An arginine stands on a helix of this target, a DNA-binding protein from Microbacteriaceae, one turn from a lysine. More arginines, two histidines and a phenylalanine surround the pair, making a largely positive site for an antibody Fv to cover.

Target: MPEPVDFGAEVAAVVRAIPPAHVMTYGDVAAVLGSRASRAVGKVMAHEGSDLPWWRVVRSGGLPPVHHEARALEQYRVEGTPLRWSRDGASWRLDMRRARWSPSGDGWTDDGPPDEPDEPDGLGG

Starting design: VH: EVQLVESGGGLVQPGGSLRLSCAASGFTFSDYAMSWVRQAPGKGLEWVASIDIDDGDTDYADSVKGRFTISADTSKNTAYLQMNSLRAEDTAVYYCARLDDDREDFYLWGQGTLVTVSS VL: DIQMTQSPSSLSASVGDRVTITCRASQDVYKFFAWYQQKPGKAPKLLIYSASSLQSGVPSRFSGSGSGTDFTLTISSLQPEDFATYYCQQDFEDPLTFGQGTKVEIK

Predicted complex (target, then binder):
Amino acid sequence: MPEPVDFGAEVAAVVRAIPPAHVMTYGDVAAVLGSRASRAVGKVMAHEGSDLPWWRVVRSGGLPPVHHEARALEQYRVEGTPLRWSRDGASWRLDMRRARWSPSGDGWTDDGPPDEPDEPDGLGG
Amino acid sequence: EVQLVESGGGLVQPGGSLRLSCAASGFTFSDYAMSWVRQAPGKGLEWVASIDIDDGDTDYADSVKGRFTISADTSKNTAYLQMNSLRAEDTAVYYCARLDDDREDFYLWGQGTLVTVSS
Amino acid sequence: DIQMTQSPSSLSASVGDRVTITCRASQDVYKFFAWYQQKPGKAPKLLIYSASSLQSGVPSRFSGSGSGTDFTLTISSLQPEDFATYYCQQDFEDPLTFGQGTKVEIK
């Protein structure tokens, strides 16, 4: 059989198509590929993402990639990506209702993630 | 040293509740996802639940949805599994495991804590 | 959900034997696949990640191969410390799923 298409190449194609000032979640990228494999998308971004607009792929709830928050913020400011700031200005996340993008143009609603709390507390035990 | 230590296991009656703890040390807790994986006596491994520590995103196996709650307290570097409405089939050794963010596999495991659900 | 089926469920072998364990995923998981070793009373230990990459500290007699749906763990020359149960796992999509295990026993 011919070698199957590399999953990393499929992810890269989706990620390169995200316009400036817009984002997709790892799950959004997986869904475009017909998959629930958001974890595998995360692995591709961690290992192969340095040449991609990696700041445009974000965690659920509008959080930037782990360990790269300050660098991602620089890119969001350059591109004009919509952010939501905490009331005291000490923390931020993406404004997913405005920034979340779909390559189909009508795939996602502009509602943002379902059941998102407005403020993440310390995770309770 | 980098380690995970589970606690809170024991004997409980069906319908009862139990809370497991997983104390983490030696790494930046908020950088990772934490998971619970269980193993019934003489049986294989079953993933139970995960939490992304940073954003609080959780996911559960169908077998425990609505009965178990995973949570974390970053001030204590501890993940928790609240287990309610326990059934005999929940009897298992419960391991906590850290999901590495760059490989997303279970390299770091705790020693396990035994939960026995019996009349 | 992706089901993982290991074969065989158990085997008996002698020190020095070549041992092969297979695992089949019900869907394409590409190379998002791992092997674990577990000894009685202990937590699982990661052996192979990304289908064929050997975890640091794991002896080179262990090797993994495969991609897609069919995967193999090979122990080239079985040692006394290798008598254990082995589990495959896909980490392509949630829920994460494991094979039922393969017990390797001393003959």

All structures and binding changes here are a computer model's predictions, and none is measured. Numbering runs sequentially along each chain. Antibody residues are marked heavy or light, and unmarked residues belong to the target. The baseline is the best design so far, and each trial is built on it and compared with it.

## Trial 1: heavy 102

Problem: What happens when heavy D102N removes a charge from CDR-H3?

Solution: The substitution is predicted to be harmless, and the baseline stays. Although the pose shifts, heavy Asn102 makes the same backbone hydrogen bond to His47 as the aspartate, so that contact seems not to need the charge.

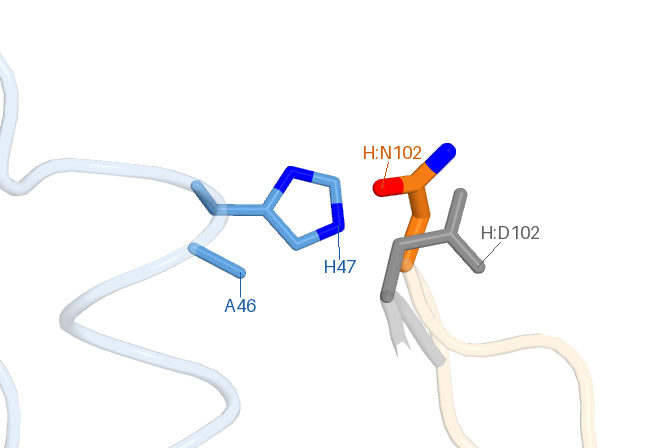
Heavy D102N near Ala46 and His47, with the old side chain gray, the new one orange and target residues blue. Only one of the repeated predictions is pictured each time, with dashes for its possible hydrogen bonds; only those that persist from model to model count as bonds in the text.

## Trial 2: light 93

Problem: How does light E93W, a bulky aromatic in CDR-L3, fare?

Solution: The variant is expected to be a weaker binder. Light Glu93 lies against Arg36 and Ala37 and forms a salt bridge with Arg36. Tryptophan cannot supply that charge pairing, and the model finds no reliable placement for the variant.

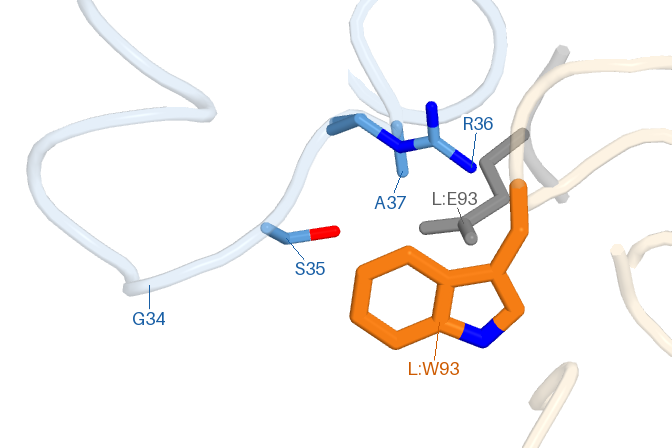
Light E93W near Ser35, Arg36 and Ala37, overlaid on the baseline pose.

## Trial 3: light 94

Problem: What does light D94I do, one step along the same loop?

Solution: It is predicted to diminish binding. Light Asp94 forms a salt bridge with Arg39, which the branched hydrocarbon of isoleucine cannot make. That loss may matter, but the variant's docking is too uncertain to show new contacts.

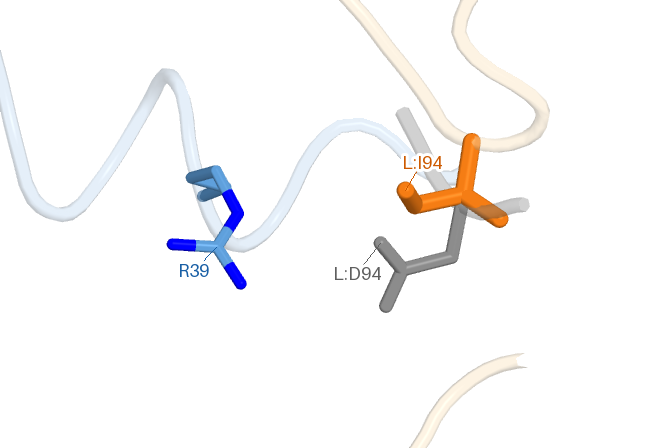
Light D94I beside Arg39.

## Trial 4: heavy 33 and 102

Problem: Heavy A33D+D102K adds an acid to CDR-H1 and reverses a charge in CDR-H3. What follows?

Solution: The predicted effect is positive, and the pair enters the baseline. Heavy Ala33 has no consistent contact, whereas heavy Asp33 forms a salt bridge with Arg39 in a shifted pose. Heavy Lys102 gives up the backbone hydrogen bond to His47 and only grazes Ala46 and His47. The new bridge is an attractive explanation, but neither substitution is tested alone.

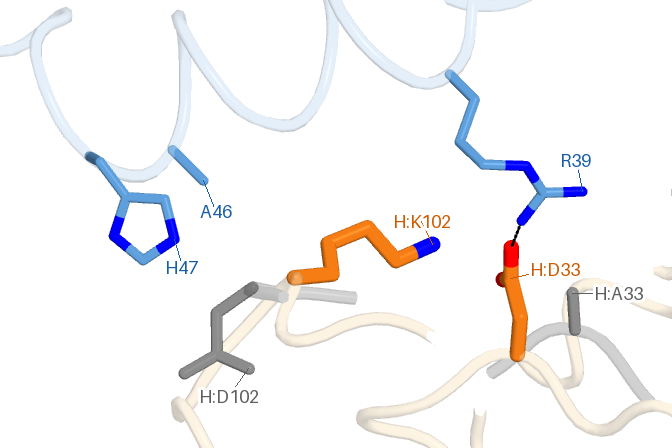
Heavy A33D+D102K with Arg39, Ala46 and His47.

## Trial 5: light 91

Problem: What comes of light D91N, which swaps an acid for its amide in CDR-L3?

Solution: The substitution is predicted to be harmful. Light Asp91 pairs with Lys43 in a salt bridge. Asparagine has nearly the same shape, yet yields no dependable pose, suggesting that this baseline relies on the charge.

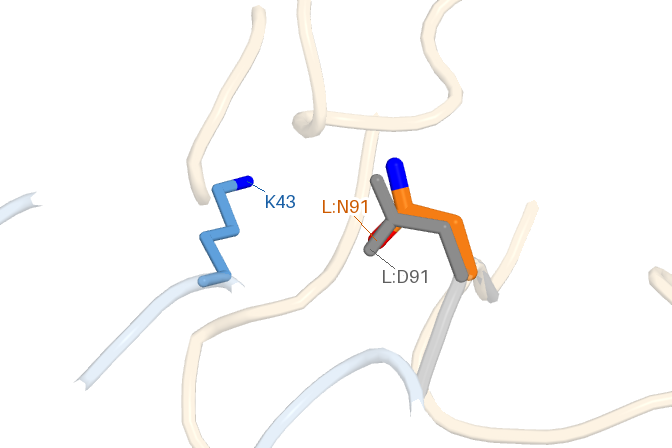
Light D91N beside Lys43.

## Trial 6: light 32 and 94

Problem: How does light F32W+D94F, with larger side chains in CDR-L1 and CDR-L3, compare?

Solution: The predicted effect is neutral, and the baseline stands. Light Trp32 covers Phe7, Ala40 and Lys43 as the phenylalanine does, while light Phe94 rests against Arg39 in place of a salt bridge.

As the pose moves, heavy Glu104 gains a bridge to Arg39, and heavy Asp33 replaces light Asp91 as a partner for Lys43. The hydrogen bond to His67 passes from heavy Asp31 to heavy Asp54, which leaves Val66. Gains and losses may simply cancel.

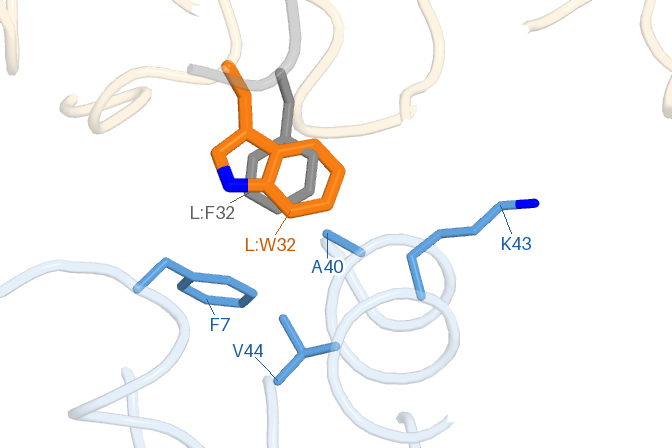
Light F32W with Phe7, Ala40, Lys43 and Val44.

## Trial 7: heavy 55 and light 91

Problem: Heavy D55S + light D91E removes an acid from CDR-H2 and lengthens one in CDR-L3. What is the result?

Solution: This design is expected to be a weaker binder. Light Glu91 keeps the salt bridge to Lys43, but heavy Ser55 merely brushes Arg59, with which heavy Asp55 forms a bridge. Light Asp1 also loses its bridge to Arg36. The lost charge pairs could explain the decline, though neither substitution can be singled out.

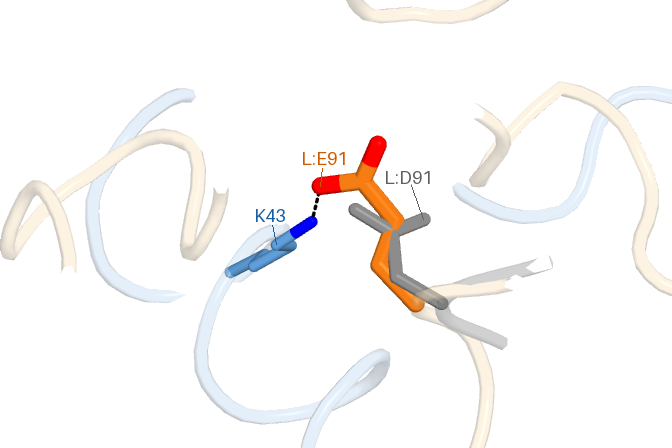
Light D91E beside Lys43.

## Trial 8: light 94 and 96

Problem: What happens when light D94F+L96F puts two rings into CDR-L3?

Solution: Predicted binding is about unchanged, so neither is kept. Both rings lie against Arg39, replacing the salt bridge of light Asp94 and the packing of light Leu96. In the altered pose, heavy Glu104 bridges to Arg39 and touches Lys43, and light Tyr30 meets Glu10. Contacts fall away between heavy Asp31 and His67, heavy Asp54 and Val66, and light Phe32 and Lys43.

A flat ring can lie along an arginine while another acid takes over the charge pairing, which may be why light Phe94 is tolerated in both combinations.

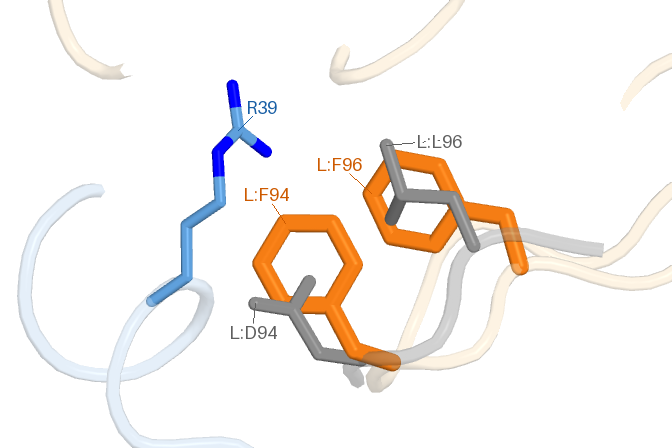
Light D94F+L96F around Arg39.

## Trial 9: light 32

Problem: What does light F32W do by itself?

Solution: It is predicted to boost binding and joins the baseline. Light Trp32 still sits on Phe7 and Ala40, where its broader ring may fit better, though it no longer touches Lys43 in this pose. Heavy Asp100 gains a backbone hydrogen bond to Lys43, and light Asp91 loses its bridge, so that pairing is evidently not always needed. Heavy Asp54 leaves Val66 and takes over hydrogen bonding to His67 from heavy Asp31.

Comparison with trial 6 suggests that light D94F cancels the benefit of the tryptophan.

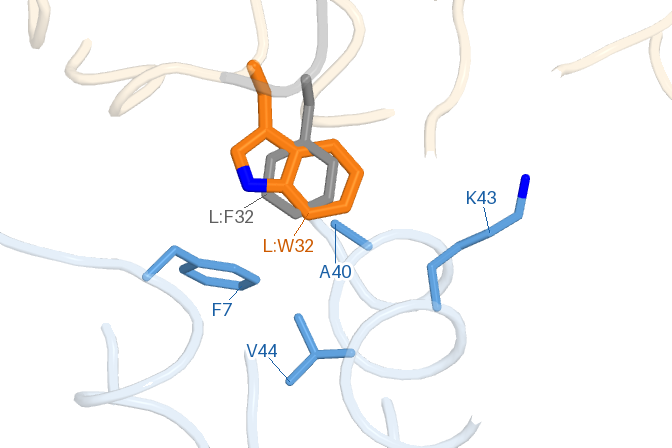
Light F32W with Phe7, Ala40, Lys43 and Val44.

## Trial 10: heavy 100 and light 33

Problem: How does heavy D100A + light F33L, trimming side chains in CDR-H3 and CDR-L1, turn out?

Solution: The predicted effect is strongly negative. Heavy Asp100 makes a backbone hydrogen bond to Lys43, while light Phe33 has no regular target contact. The variant cannot be docked with confidence. Either substitution might disturb a loop's shape, and the trial does not separate them.

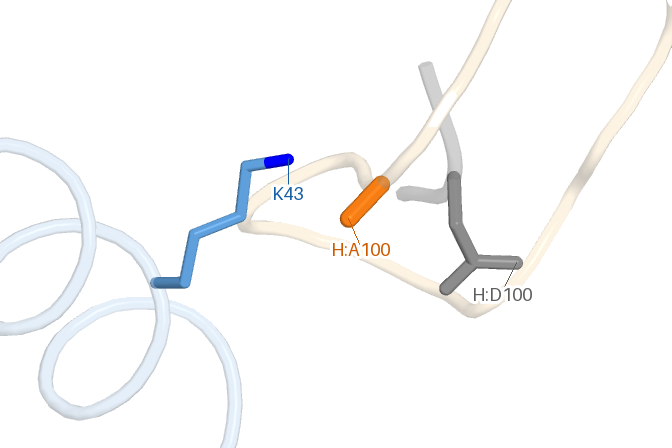
Heavy D100A near Lys43, overlaid on the baseline pose.

## Trial 11: light 96

Problem: What does light L96F do without a partner substitution?

Solution: It is predicted to diminish binding. In this baseline, light Leu96 makes no lasting contact with the target. Light Phe96 only skims Arg39, and the backbone hydrogen bond between heavy Asp100 and Lys43 disappears. The ring seems to offer too little in exchange.

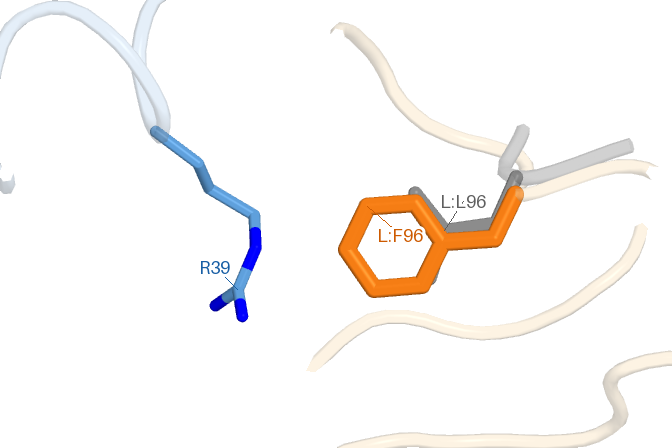
Light L96F near Arg39.

## Trial 12: light 93

Problem: How does a small polar residue perform in light E93T?

Solution: The variant is expected to be a much weaker binder. Light Glu93 now hydrogen bonds to Ser35 and the Arg36 backbone, besides its salt bridge to Arg36 and its packing against Arg36 and Ala37. Threonine, shorter and uncharged, probably cannot maintain this network, and no trustworthy pose emerges.

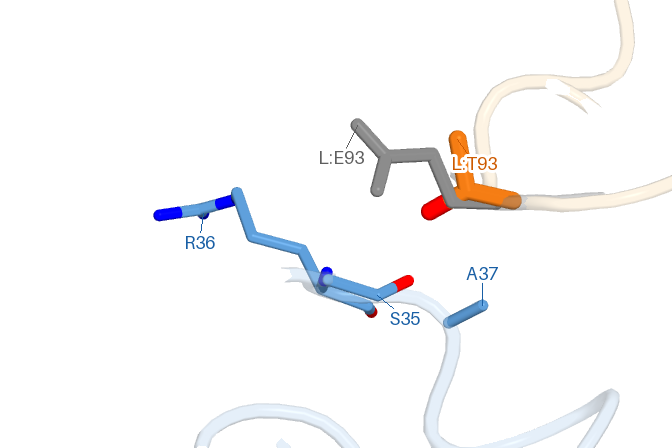
Light E93T with Ser35, Arg36 and Ala37.

## Trial 13: heavy 102

Problem: What follows when heavy K102L makes this CDR-H3 position hydrophobic?

Solution: The predicted effect is negative. Both side chains lean on His47, so the local contact does not explain it. The losses lie elsewhere: the hydrogen bond between heavy Asp100 and Lys43, and the packing of heavy Glu104 on Arg39 and light Tyr30 on Val5. Leucine may subtly reshape the loop.

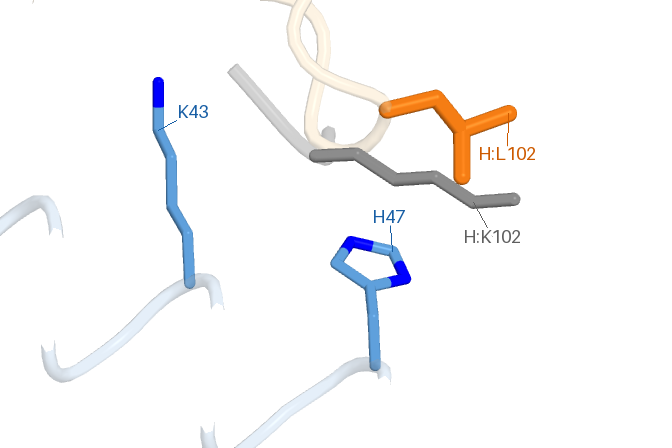
Heavy K102L with Lys43 and His47.

## Trial 14: light 93

Problem: Light E93D keeps the charge and removes one methylene group. What is the effect?

Solution: It is predicted to be very harmful. The glutamate's contacts with Ser35, Arg36 and Ala37 give way to an uncertain pose. Charge alone is apparently insufficient. Taken with the tryptophan and threonine results, this points to a need for both an acid and the reach of glutamate.

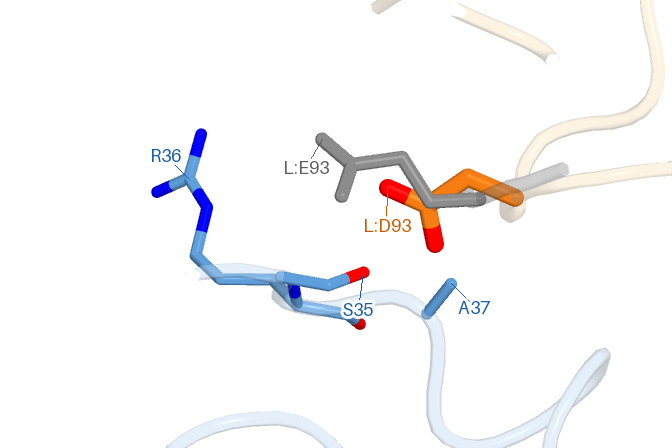
Light E93D with Ser35, Arg36 and Ala37.

## Trial 15: heavy 104

Problem: What happens when heavy E104Q turns a CDR-H3 acid into an amide?

Solution: The design is expected to be a stronger binder and becomes the baseline. Heavy Glu104 lies against Arg39 and forms salt bridges with both Arg39 and Lys43. Heavy Gln104 instead hydrogen bonds to Arg39, while heavy Asp33 gains a bridge to Lys43. With so many acids nearby, removing one may ease their mutual repulsion while leaving the target's charges paired.

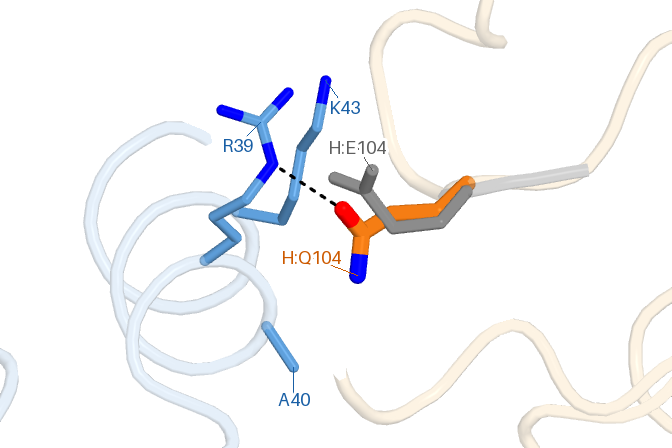
Heavy E104Q with Arg39, Ala40 and Lys43.

## Trial 16: light 30

Problem: How does light Y30H, a smaller ring in CDR-L1, compare?

Solution: It is predicted to diminish binding sharply. Light Tyr30 spreads across Val5, Phe7 and Glu10 and hydrogen bonds to Glu10. Light His30 retains only the Phe7 contact, probably because it is too short to span the patch.

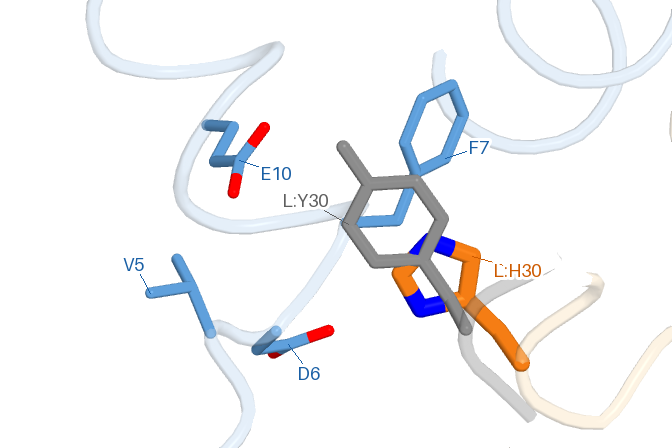
Light Y30H with Val5, Phe7 and Glu10.

## Trial 17: light 30

Problem: What about an aliphatic side chain there, with light Y30L?

Solution: The predicted effect is strongly negative, and the model settles on no convincing pose. Leucine has neither the tyrosine's ring for Val5 and Phe7 nor its hydroxyl for Glu10. Along with the histidine result, this suggests that a long aromatic with a polar tip suits the position.

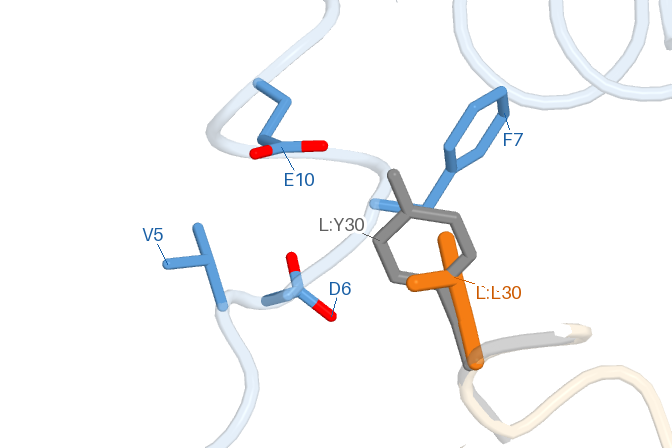
Light Y30L near Val5, Phe7 and Glu10, overlaid on the baseline pose.

## What the target wants

The best design is the baseline from trial 15, carrying heavy A33D+D102K+E104Q and light F32W. It has a confidently modelled interface and is expected to be a much stronger binder than the starting design.

Final design: VH: EVQLVESGGGLVQPGGSLRLSCAASGFTFSDYDMSWVRQAPGKGLEWVASIDIDDGDTDYADSVKGRFTISADTSKNTAYLQMNSLRAEDTAVYYCARLDDKRQDFYLWGQGTLVTVSS VL: DIQMTQSPSSLSASVGDRVTITCRASQDVYKWFAWYQQKPGKAPKLLIYSASSLQSGVPSRFSGSGSGTDFTLTISSLQPEDFATYYCQQDFEDPLTFGQGTKVEIK

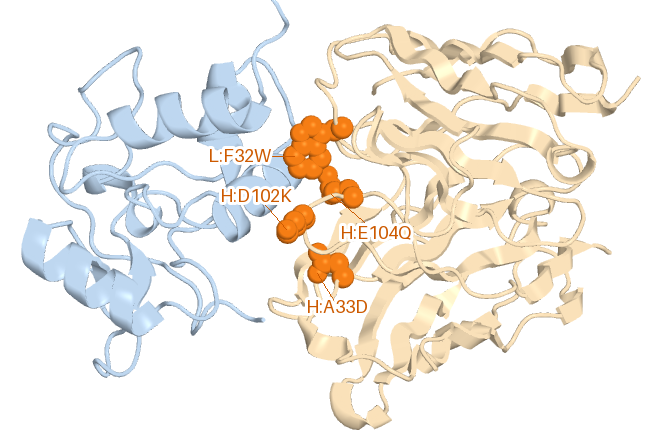
The whole final complex, with the target pale blue, the binder pale orange and side chains that differ from the start as orange spheres.

The predictions favor well-placed acids against the target's basic residues. Light Glu93 serves Ser35 and Arg36, light Asp1 also pairs with Arg36, light Asp94 meets Arg39, and heavy Asp33 bridges Arg39 and Lys43. At heavy 104, neutral glutamine is preferred to another acid.

Around Phe7, they favor large aromatics: tyrosine at light 30, reaching Glu10, and tryptophan at light 32, covering Ala40 and, in the final model, Lys43. Light Phe92 adds packing there, though it is never varied. Heavy Asp100, Asp101 and Lys102 line the helix at Lys43 and His47, and heavy Asp54 meets His67.

Above all, the predictions argue against replacing light Glu93, even with aspartate, shrinking light Tyr30, or trimming heavy Asp100 and light Phe33 together. They also disfavor asparagine at light 91, isoleucine at light 94, leucine at heavy 102 and phenylalanine on its own at light 96.